Target, a heavy-metal cation transporting ATPase from Bacillaceae (possibly one domain of it): MKEMTIFIKEATSEQPVQTLETILMKMDGIERALVDIEDGEVKITYNENQLSQEQIFLRIKQSGMHPSDGGQ

Starting binder, an antibody Fv: VH: EVQLVESGGGLVQPGGSLRLSCAASGFDFLFANMHWVRQAPGKGLEWVASIYVFDGSTSYADSVKGRFTISADTSKNTAYLQMNSLRAEDTAVYYCARSERNALAYWGQGTLVTVSS VL: DIQMTQSPSSLSASVGDRVTITCRASQSINNYLAWYQQKPGKAPKLLIYSASNLQSGVPSRFSGSRSGTDFTLTISSLQPEDFATYYCQQNYYNQWTFGQGTKVEIK

Co-folded model of the target and the binder:
Amino acid sequence: MKEMTIFIKEATSEQPVQTLETILMKMDGIERALVDIEDGEVKITYNENQLSQEQIFLRIKQSGMHPSDGGQ
Amino acid sequence: EVQLVESGGGLVQPGGSLRLSCAASGFDFLFANMHWVRQAPGKGLEWVASIYVFDGSTSYADSVKGRFTISADTSKNTAYLQMNSLRAEDTAVYYCARSERNALAYWGQGTLVTVSS
Amino acid sequence: DIQMTQSPSSLSASVGDRVTITCRASQSINNYLAWYQQKPGKAPKLLIYSASNLQSGVPSRFSGSRSGTDFTLTISSLQPEDFATYYCQQNYYNQWTFGQGTKVEIK
Repeated sequence: MKEMTIFIKEATSEQPVQTLETILMKMDGIERALVDIEDGEVKITYNENQLSQEQIFLRIKQSGMHPSDGGQ
Repeated sequence: EVQLVESGGGLVQPGGSLRLSCAASGFDFLFANMHWVRQAPGKGLEWVASIYVFDGSTSYADSVKGRFTISADTSKNTAYLQMNSLRAEDTAVYYCARSERNALAYWGQGTLVTVSS
Repeated sequence: DIQMTQSPSSLSASVGDRVTITCRASQSINNYLAWYQQKPGKAPKLLIYSASNLQSGVPSRFSGSRSGTDFTLTISSLQPEDFATYYCQQNYYNQWTFGQGTKVEIK
């Protein structure tokens, strides 16, 4: 298991957060996603044997959200 | 409503080839993980192959590596299993499945492949 | 290579009985285990995902639990429609492995 941290500008209100959680928690390889609604910080715990950070990032981007990483 | 419809099964001689199709609807196929699972008559379930449609990454059971190829065509919302160098032990019902949360949440009804002289 | 050892291979029980089926993984698979029901001539149906989560539309008499590498499917009160074969399945390392199945017969 690994953790990644990203910032999603839309993840600061209830409906976009619910959409994000629905997308992520249905993916194979996602263990947990924790959203800080105050700044849109999202901490994602995932199975690195099945899922890469790039696959997670691209999935969020394709949903119409605007993710940026804190270390990319 | 999620639907998965397999086709392309039939009778084939050993050493022959066959291509199975799985027509998918009711979900975003581009981001799907698609799978083939087979069941020999009177036997248990055996996973065969998987594909993440978006980037084309694949995995295979050791029993089929080098002989079978899973693929997907997003323009047709269809996954494929190309089966080459078929053997009698490949005789089975082949199910198409889609996973969510690391479990095979949706299944087709299967297509029978018989490999016999 | 991860093996899933499922037991028993078959059982007979009466309506109303508590039924327990176990799977043991040959190494740690975290919570990456699912349970399926299959009736004769039908495709499998997902019952439990992530070891203990009930799939939508599945009766609450079905439950799953984990203790280390040991996983249990429980049917709290067996119903006539629960006659089926049950499979566990793991996919922690991007290799999907099924148990050999447990056939449940209703007396």

Binder residues are marked HC (heavy chain) or LC (light chain) and numbered sequentially along each chain; unmarked residues are the target's. All structures and binding outcomes here are computational predictions, not measured results.

The site combines loops with a helical surface. At the start, HC Ser99, Arg101 and Asn102 hydrogen-bond to the loop around Asp28. HC Phe31 and Phe54 lie against the helix bearing Leu58, Arg59 and Gln62, where HC Asp55 bonds to Gln55. The light chain meets Met1, Asn47, Asn49 and Gln50.

## Trial 1: HC 52

What happens when HC Tyr52 changes to Lys? The variant scores above the starting design and becomes the running best. The tyrosine only grazes Gln55, whereas the lysine lies along Gln50 and hydrogen-bonds to its backbone, a reach that plausibly suits a long, flexible donor. Elsewhere, HC Asn33 gains a bond to Asp28 and HC Phe31 meets Leu58, while LC Tyr93 leaves Asn49.

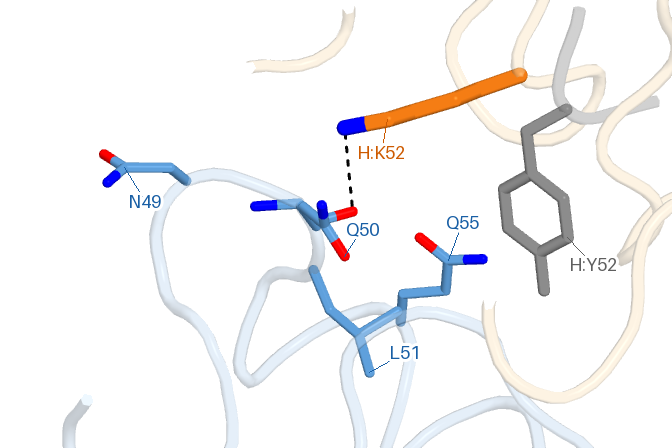
HC Tyr52 to Lys near Gln50 and Gln55, with the old side chain gray, the new one orange and target residues blue. Here and below, any dashes link polar atoms that lie close in one sampled model; the text follows the consensus of the predictions, so the two can differ.

## Trial 2: HC 52, HC 101 and LC 32

How do HC Lys52 to Phe, HC Arg101 to Lys and LC Tyr32 to Phe fare together? The calculation strongly disfavors them, and the running best stands. Phenylalanines cannot make the side-chain hydrogen bonds from HC Lys52 to Gln50 or from LC Tyr32 to Asn47. HC Arg101 bonds through its backbone, which lysine could in principle preserve. The model finds no reliable pose, and no edit can be singled out.

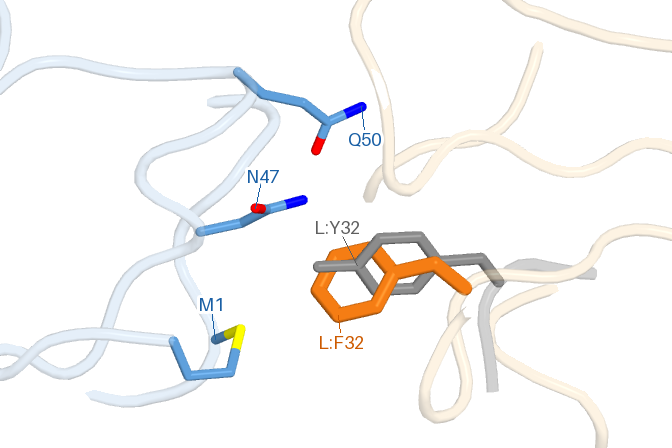
LC Tyr32 to Phe, with Met1, Asn47 and Gln50.

## Trial 3: HC 33, HC 99 and LC 92

What follows from HC Asn33 to Phe, HC Ser99 to Phe and LC Tyr92 to Phe? The result is expected to be a much weaker binder and is set aside. Both original HC residues hydrogen-bond to Asp28, while LC Tyr92 just brushes Asn47 and Gln50. The variant's placement is uncertain, but surrounding a carboxylate with bulky nonpolar rings is a plausible cause.

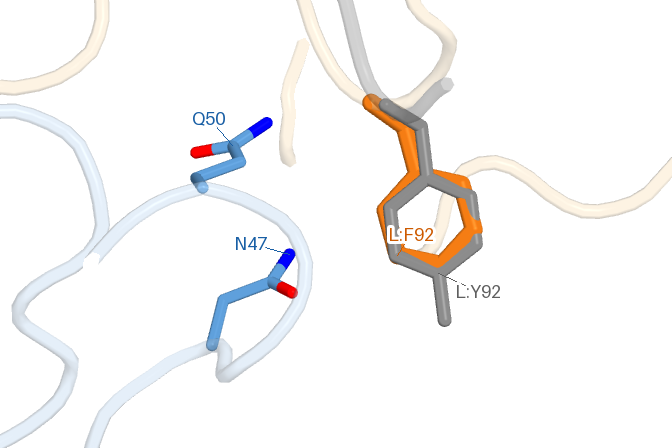
LC Tyr92 to Phe, overlaid on the earlier pose beside Asn47 and Gln50.

## Trial 4: LC 92

What does LC Tyr92 to Thr do? It scores about level with the running best and is not adopted. The tyrosine's marginal contact with Asn47 and Gln50 disappears, as does the bond from HC Lys52 to Gln50. Neither seems essential in this pose.

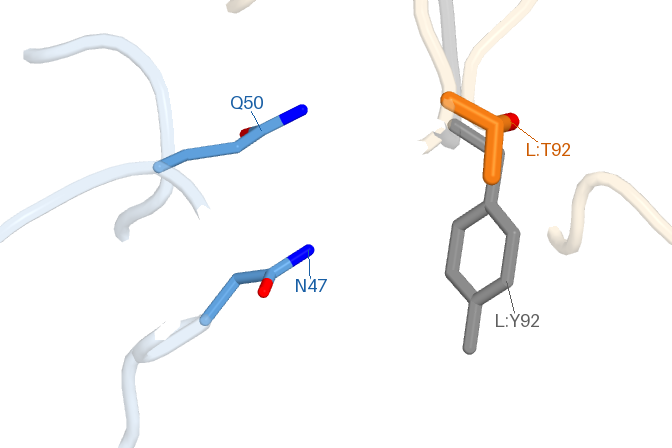
LC Tyr92 to Thr, with Asn47 and Gln50.

## Trial 5: HC 99

How does the model respond to HC Ser99 to Arg? It finds this variant far less likely to bind, so the serine stays. Arginine might seem a natural partner for Asp28, yet the model can no longer place the binder with confidence. The serine's small hydroxyl already reaches that residue, and there is probably no room for a long side chain.

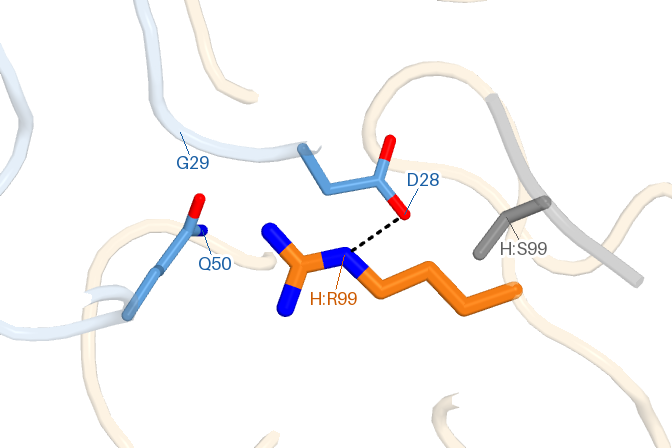
HC Ser99 to Arg, with Asp28, Gly29 and Gln50.

## Trial 6: LC 30 and 91

What comes of pairing LC Asn30 to Asp with LC Asn91 to Trp? The pair is expected to enhance affinity, and both edits enter the running best. LC 91 trades a backbone hydrogen bond to Gln50 for ring packing against it, while LC 30 loses a faint touch on Met1. The bonds from HC Lys52 to Gln50 and HC Asn102 to Gly29 also drop out. Covering Gln50 with a broad ring may compensate, though the edits are not tested separately.

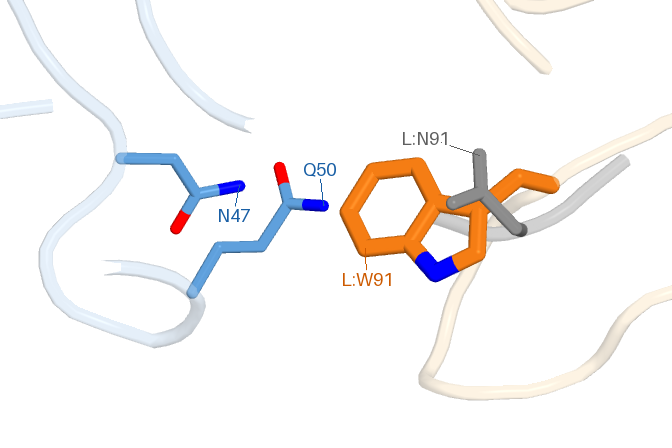
LC Asn91 to Trp, with Asn47 and Gln50.

## Trial 7: HC 103

What is the effect of HC Ala103 to Gly? It scores far below the running best, which keeps its alanine. Neither residue holds a steady contact with the target, so direct contacts cannot explain this. Elsewhere, HC Phe31, HC Phe54 and LC Trp91 lose some packing, while HC Asn102 and LC Tyr32 gain contacts. Glycine may loosen the loop that faces Asp28.

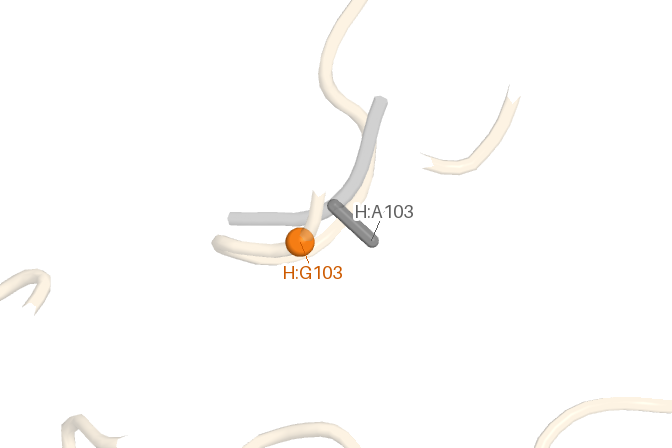
HC Ala103 to Gly, with no target residue near enough to draw.

## Trial 8: HC 54, LC 32 and LC 94

Where do HC Phe54 to Leu, LC Tyr32 to Phe and LC Asn94 to Pro lead? The calculation favors the combination, making it the running best. The pose shifts, and HC 54 moves along the helix from Glu54, Gln55 and Leu58 to Leu58, Arg59 and Gln62. LC Phe32 settles against Met1 and Asn47, and LC Pro94 makes a new contact with Asn49.

HC Lys52 and Asp55 recover their bonds to Gln50 and Gln55, respectively, although HC Phe31 leaves Leu58 and LC Trp91 leaves Gln50. A better overall fit seems likely, with the credit undivided among the edits.

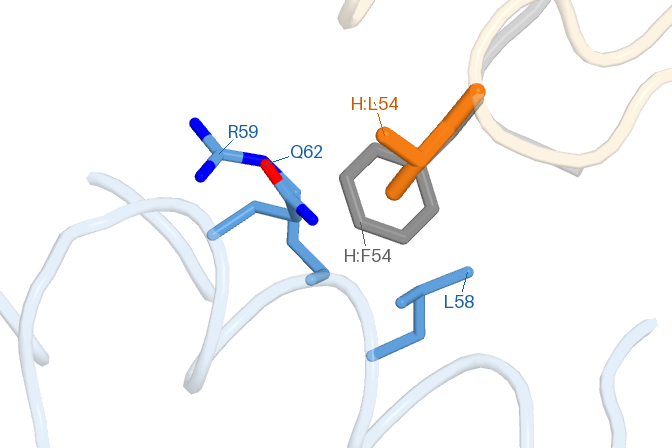
HC Phe54 to Leu beside Leu58, Arg59 and Gln62, with the old binder overlaid on the new pose.

## Trial 9: HC 57

What does HC Ser57 to Thr change? Predicted affinity is essentially the same, and the serine remains. Both side chains offer a hydroxyl that bonds to Gln55, and the extra methyl group appears neither to help nor to obstruct.

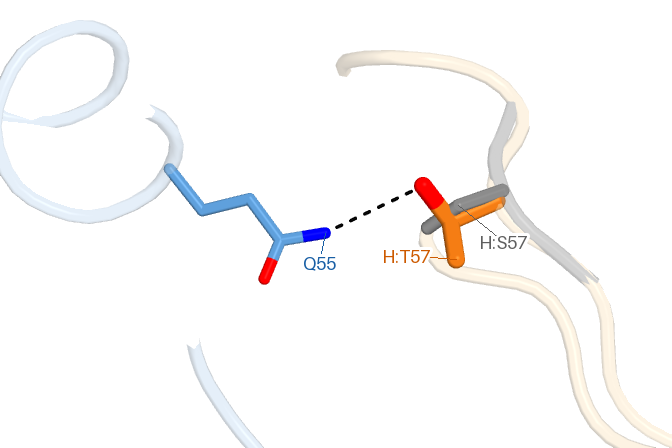
HC Ser57 to Thr, with Gln55.

## Trial 10: HC 30, 102 and 103

How does the design take HC Leu30 to Thr, HC Asn102 to Met and HC Ala103 to Gly? By the model, it is much less likely to bind, and the edits are dropped. No dependable pose emerges. HC Leu30 only skims Gln62, but HC Asn102 bonds to Asp28, Gly29 and Gln50, a polar role that methionine is poorly equipped to fill. The glycine was costly alone in trial 7, however, so the methionine's share is unknown.

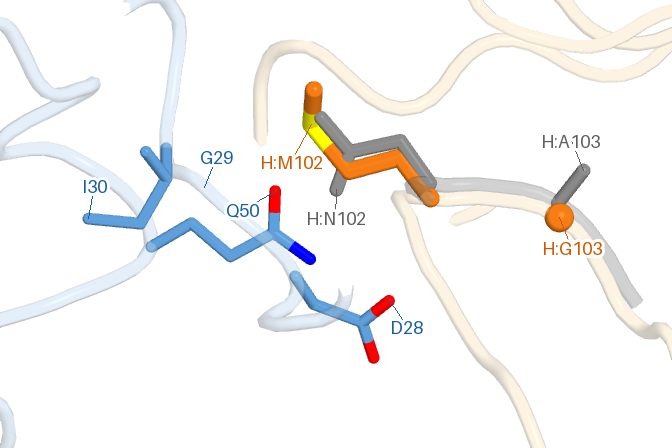
HC Asn102 to Met and HC Ala103 to Gly, with Asp28, Gly29 and Gln50.

## Trial 11: HC 100

What about HC Glu100 to Tyr? This edit is expected to reduce affinity and is not kept. The glutamate sits loosely by Lys26 and Asp28; the tyrosine rests against Lys26, and LC Trp91 and Tyr92 gain backbone bonds. But HC Asn102 loses its bond to Gln50. That loss, or removing a negative charge near Lys26, may outweigh the added contacts.

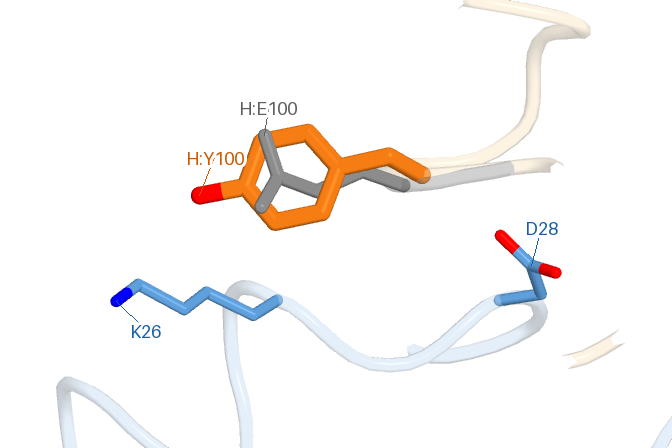
HC Glu100 to Tyr, with Lys26 and Asp28.

## Trial 12: LC 92

How does LC Tyr92 to Phe perform alone? The calculation shows no real preference, so tyrosine stays. In the current pose, the tyrosine lies against Met1 and bonds to its backbone. Phenylalanine gives this up but retains the packing and backbone bond at Asn47, suggesting that the hydroxyl is dispensable.

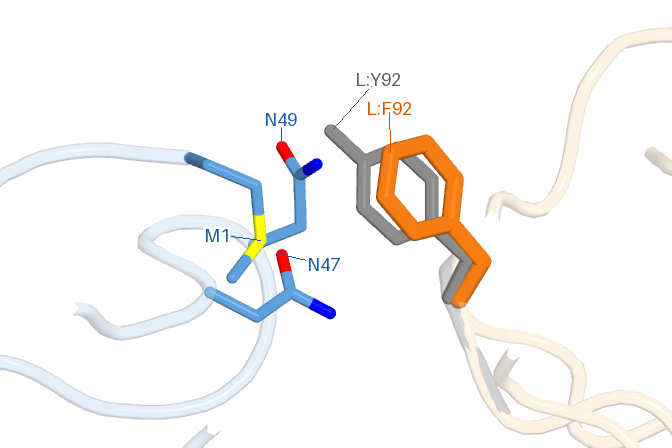
LC Tyr92 to Phe, with Met1, Asn47 and Asn49.

## Trial 13: HC 55, HC 57 and LC 32

What results from HC Asp55 to Asn, HC Ser57 to Thr and LC Phe32 to Ile? The variant scores far below the running best and is discarded. HC Asn55 touches Gln55 without the aspartate's hydrogen bond, and LC Ile32 keeps Met1 but loses Asn47. HC Thr57 still bonds to Gln55 and was neutral alone, so suspicion falls on the other edits, separately or together.

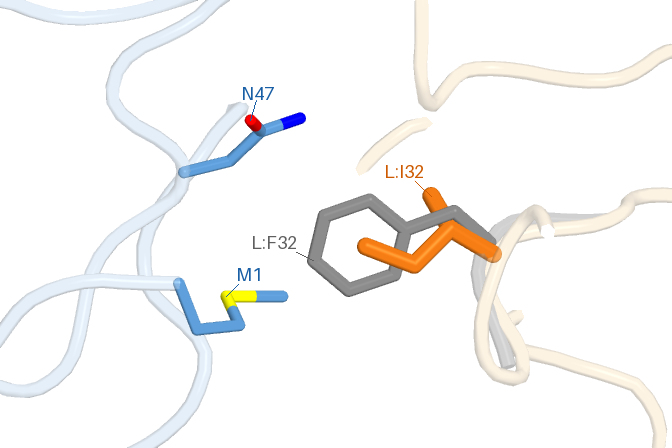
LC Phe32 to Ile, with Met1 and Asn47.

## Trial 14: HC 99 and 102

What happens with HC Ser99 to His and HC Asn102 to Ser? A far weaker binder is expected, and neither edit is retained. The model cannot settle on a pose. Both replacements are polar, but histidine is bulkier than serine, and serine is shorter than asparagine. Bonding around Asp28, Gly29 and Gln50 probably depends on shape as well as polarity.

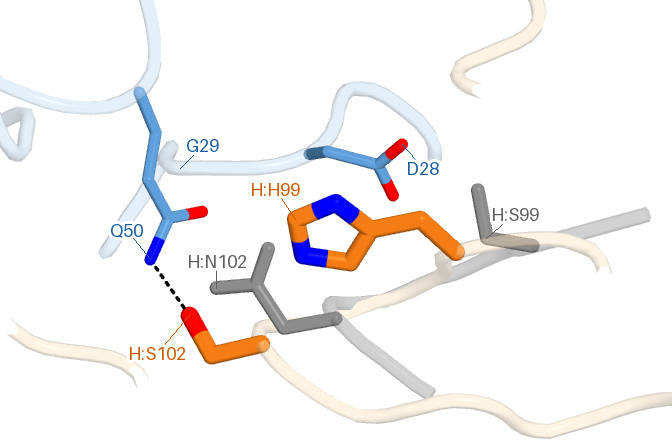
HC Asn102 to Ser and HC Ser99 to His, with Asp28, Gly29 and Gln50.

## Trial 15: HC 99 and LC 92

How do HC Ser99 to Leu and LC Tyr92 to Glu combine? They are heavily disfavored by the calculation, leaving the running best unchanged. No trustworthy complex is predicted. Leucine has no hydroxyl for Asp28, and glutamate puts a charge where a ring met Met1 and Asn47. Earlier trials make HC 99 the likelier cause, but the glutamate is never tested alone.

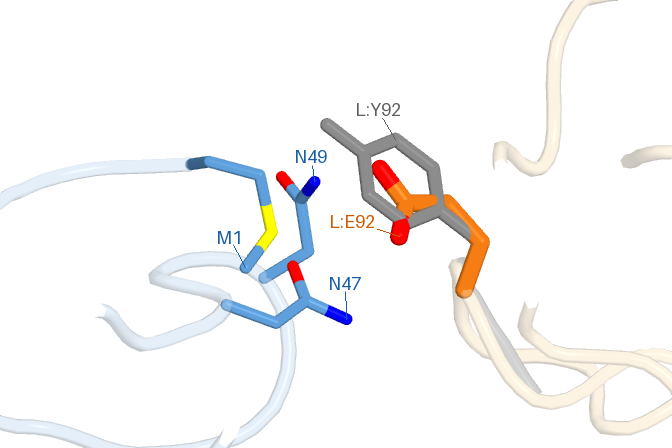
LC Tyr92 to Glu, overlaid on the earlier pose beside Met1, Asn47 and Asn49.

## Trial 16: LC 32

What does LC Phe32 to Leu bring? It scores much like the running best, and phenylalanine is kept. Leucine makes only light contact with Met1 and Asn47, and LC Tyr92 stops packing against Asn47. A ring therefore seems optional here, though this does not clear the differently branched isoleucine of trial 13.

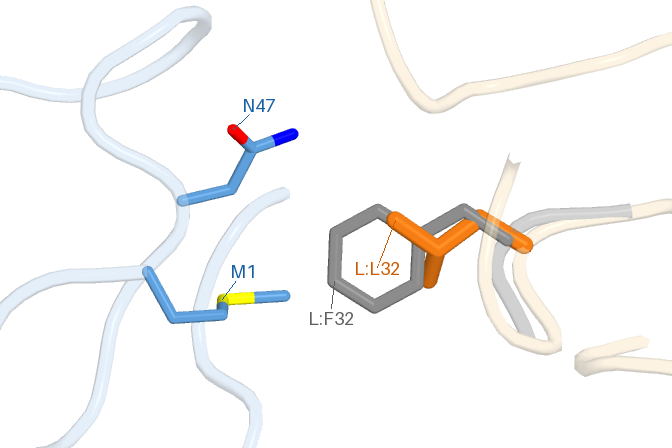
LC Phe32 to Leu, with Met1 and Asn47.

## Trial 17: HC 54, HC 55 and LC 93

What do HC Leu54 to Pro, HC Asp55 to Arg and LC Tyr93 to Val produce? The model rates binding as far less likely, and the edits go no further. The original residues meet the helix around Leu58, bond to Gln55 and cover Asn49, respectively. Proline could distort its loop, and arginine reverses a charge near Arg59, but with the pose unresolved these remain guesses.

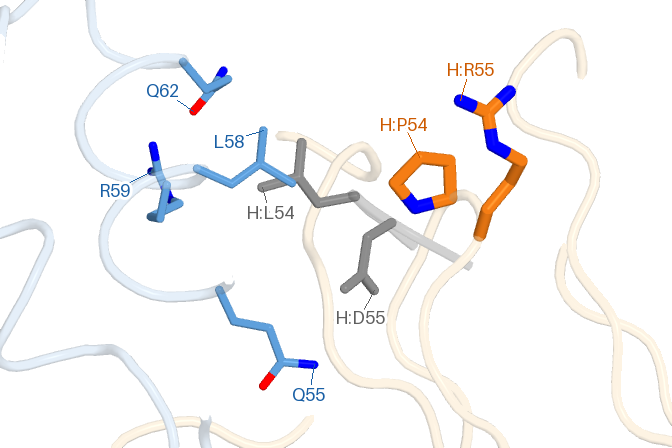
HC Leu54 to Pro and HC Asp55 to Arg, with Gln55, Leu58, Arg59 and Gln62.

## Trial 18: LC 96

What is the outcome of LC Trp96 to Ile? It is expected to be a weaker binder, so tryptophan stays. The large ring rests against Gln50, which isoleucine does not steadily reach. HC Leu54 also slips from Arg59 and Gln62 toward Gln55, and LC Phe32 leaves Asn47. Despite some new heavy-chain contacts, the tryptophan seems to seat the interface better.

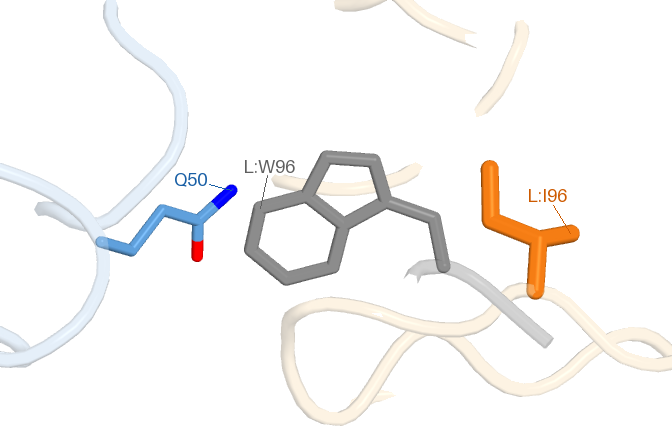
LC Trp96 to Ile, with Gln50.

## What the predictions favor

The overall best is the design from trial 8, which scores far above the start and has a confidently modelled interface. It carries HC Lys52 and Leu54, with LC Asp30, Phe32, Trp91 and Pro94.

Its sequence is: VH: EVQLVESGGGLVQPGGSLRLSCAASGFDFLFANMHWVRQAPGKGLEWVASIKVLDGSTSYADSVKGRFTISADTSKNTAYLQMNSLRAEDTAVYYCARSERNALAYWGQGTLVTVSS VL: DIQMTQSPSSLSASVGDRVTITCRASQSIDNFLAWYQQKPGKAPKLLIYSASNLQSGVPSRFSGSRSGTDFTLTISSLQPEDFATYYCQQWYYPQWTFGQGTKVEIK

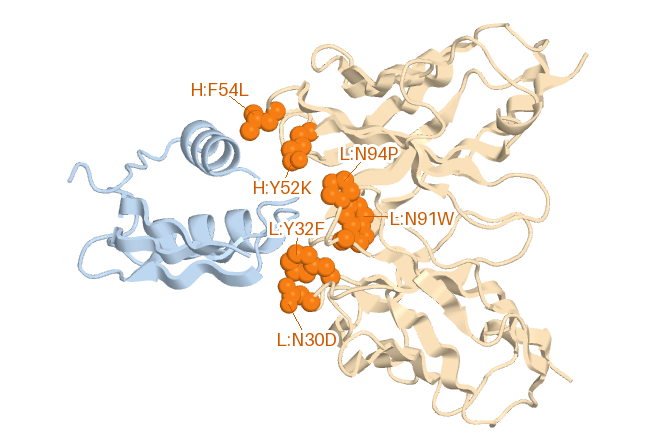
The whole final complex, with the target pale blue, the binder pale orange and side chains that differ from the start as orange spheres.

Around Asp28, the predictions favor compact polar side chains: HC Asn33, Ser99 and Asn102, alongside backbone bonds from HC Arg101. Every variant with a larger residue at HC 99 scores far lower, though only arginine is tested alone. The supporting positions prefer HC Glu100 to tyrosine and HC Ala103 to glycine.

At Gln50, the model favors a long donor, HC Lys52, and a broad ring, LC Trp96. On the helix, it pairs nonpolar HC Phe31 and Leu54 with hydrogen bonds to Gln55 from HC Asp55 and a small hydroxyl residue at HC 57. Near Met1 and Asn47 there is more freedom, with phenylalanine or leucine at LC 32 and tyrosine or phenylalanine at LC 92, while LC Tyr93 and Pro94 cover Asn49.

For predicted affinity, the main things to avoid are crowding Asp28, introducing glycine at HC 103 and shrinking the ring at LC 96.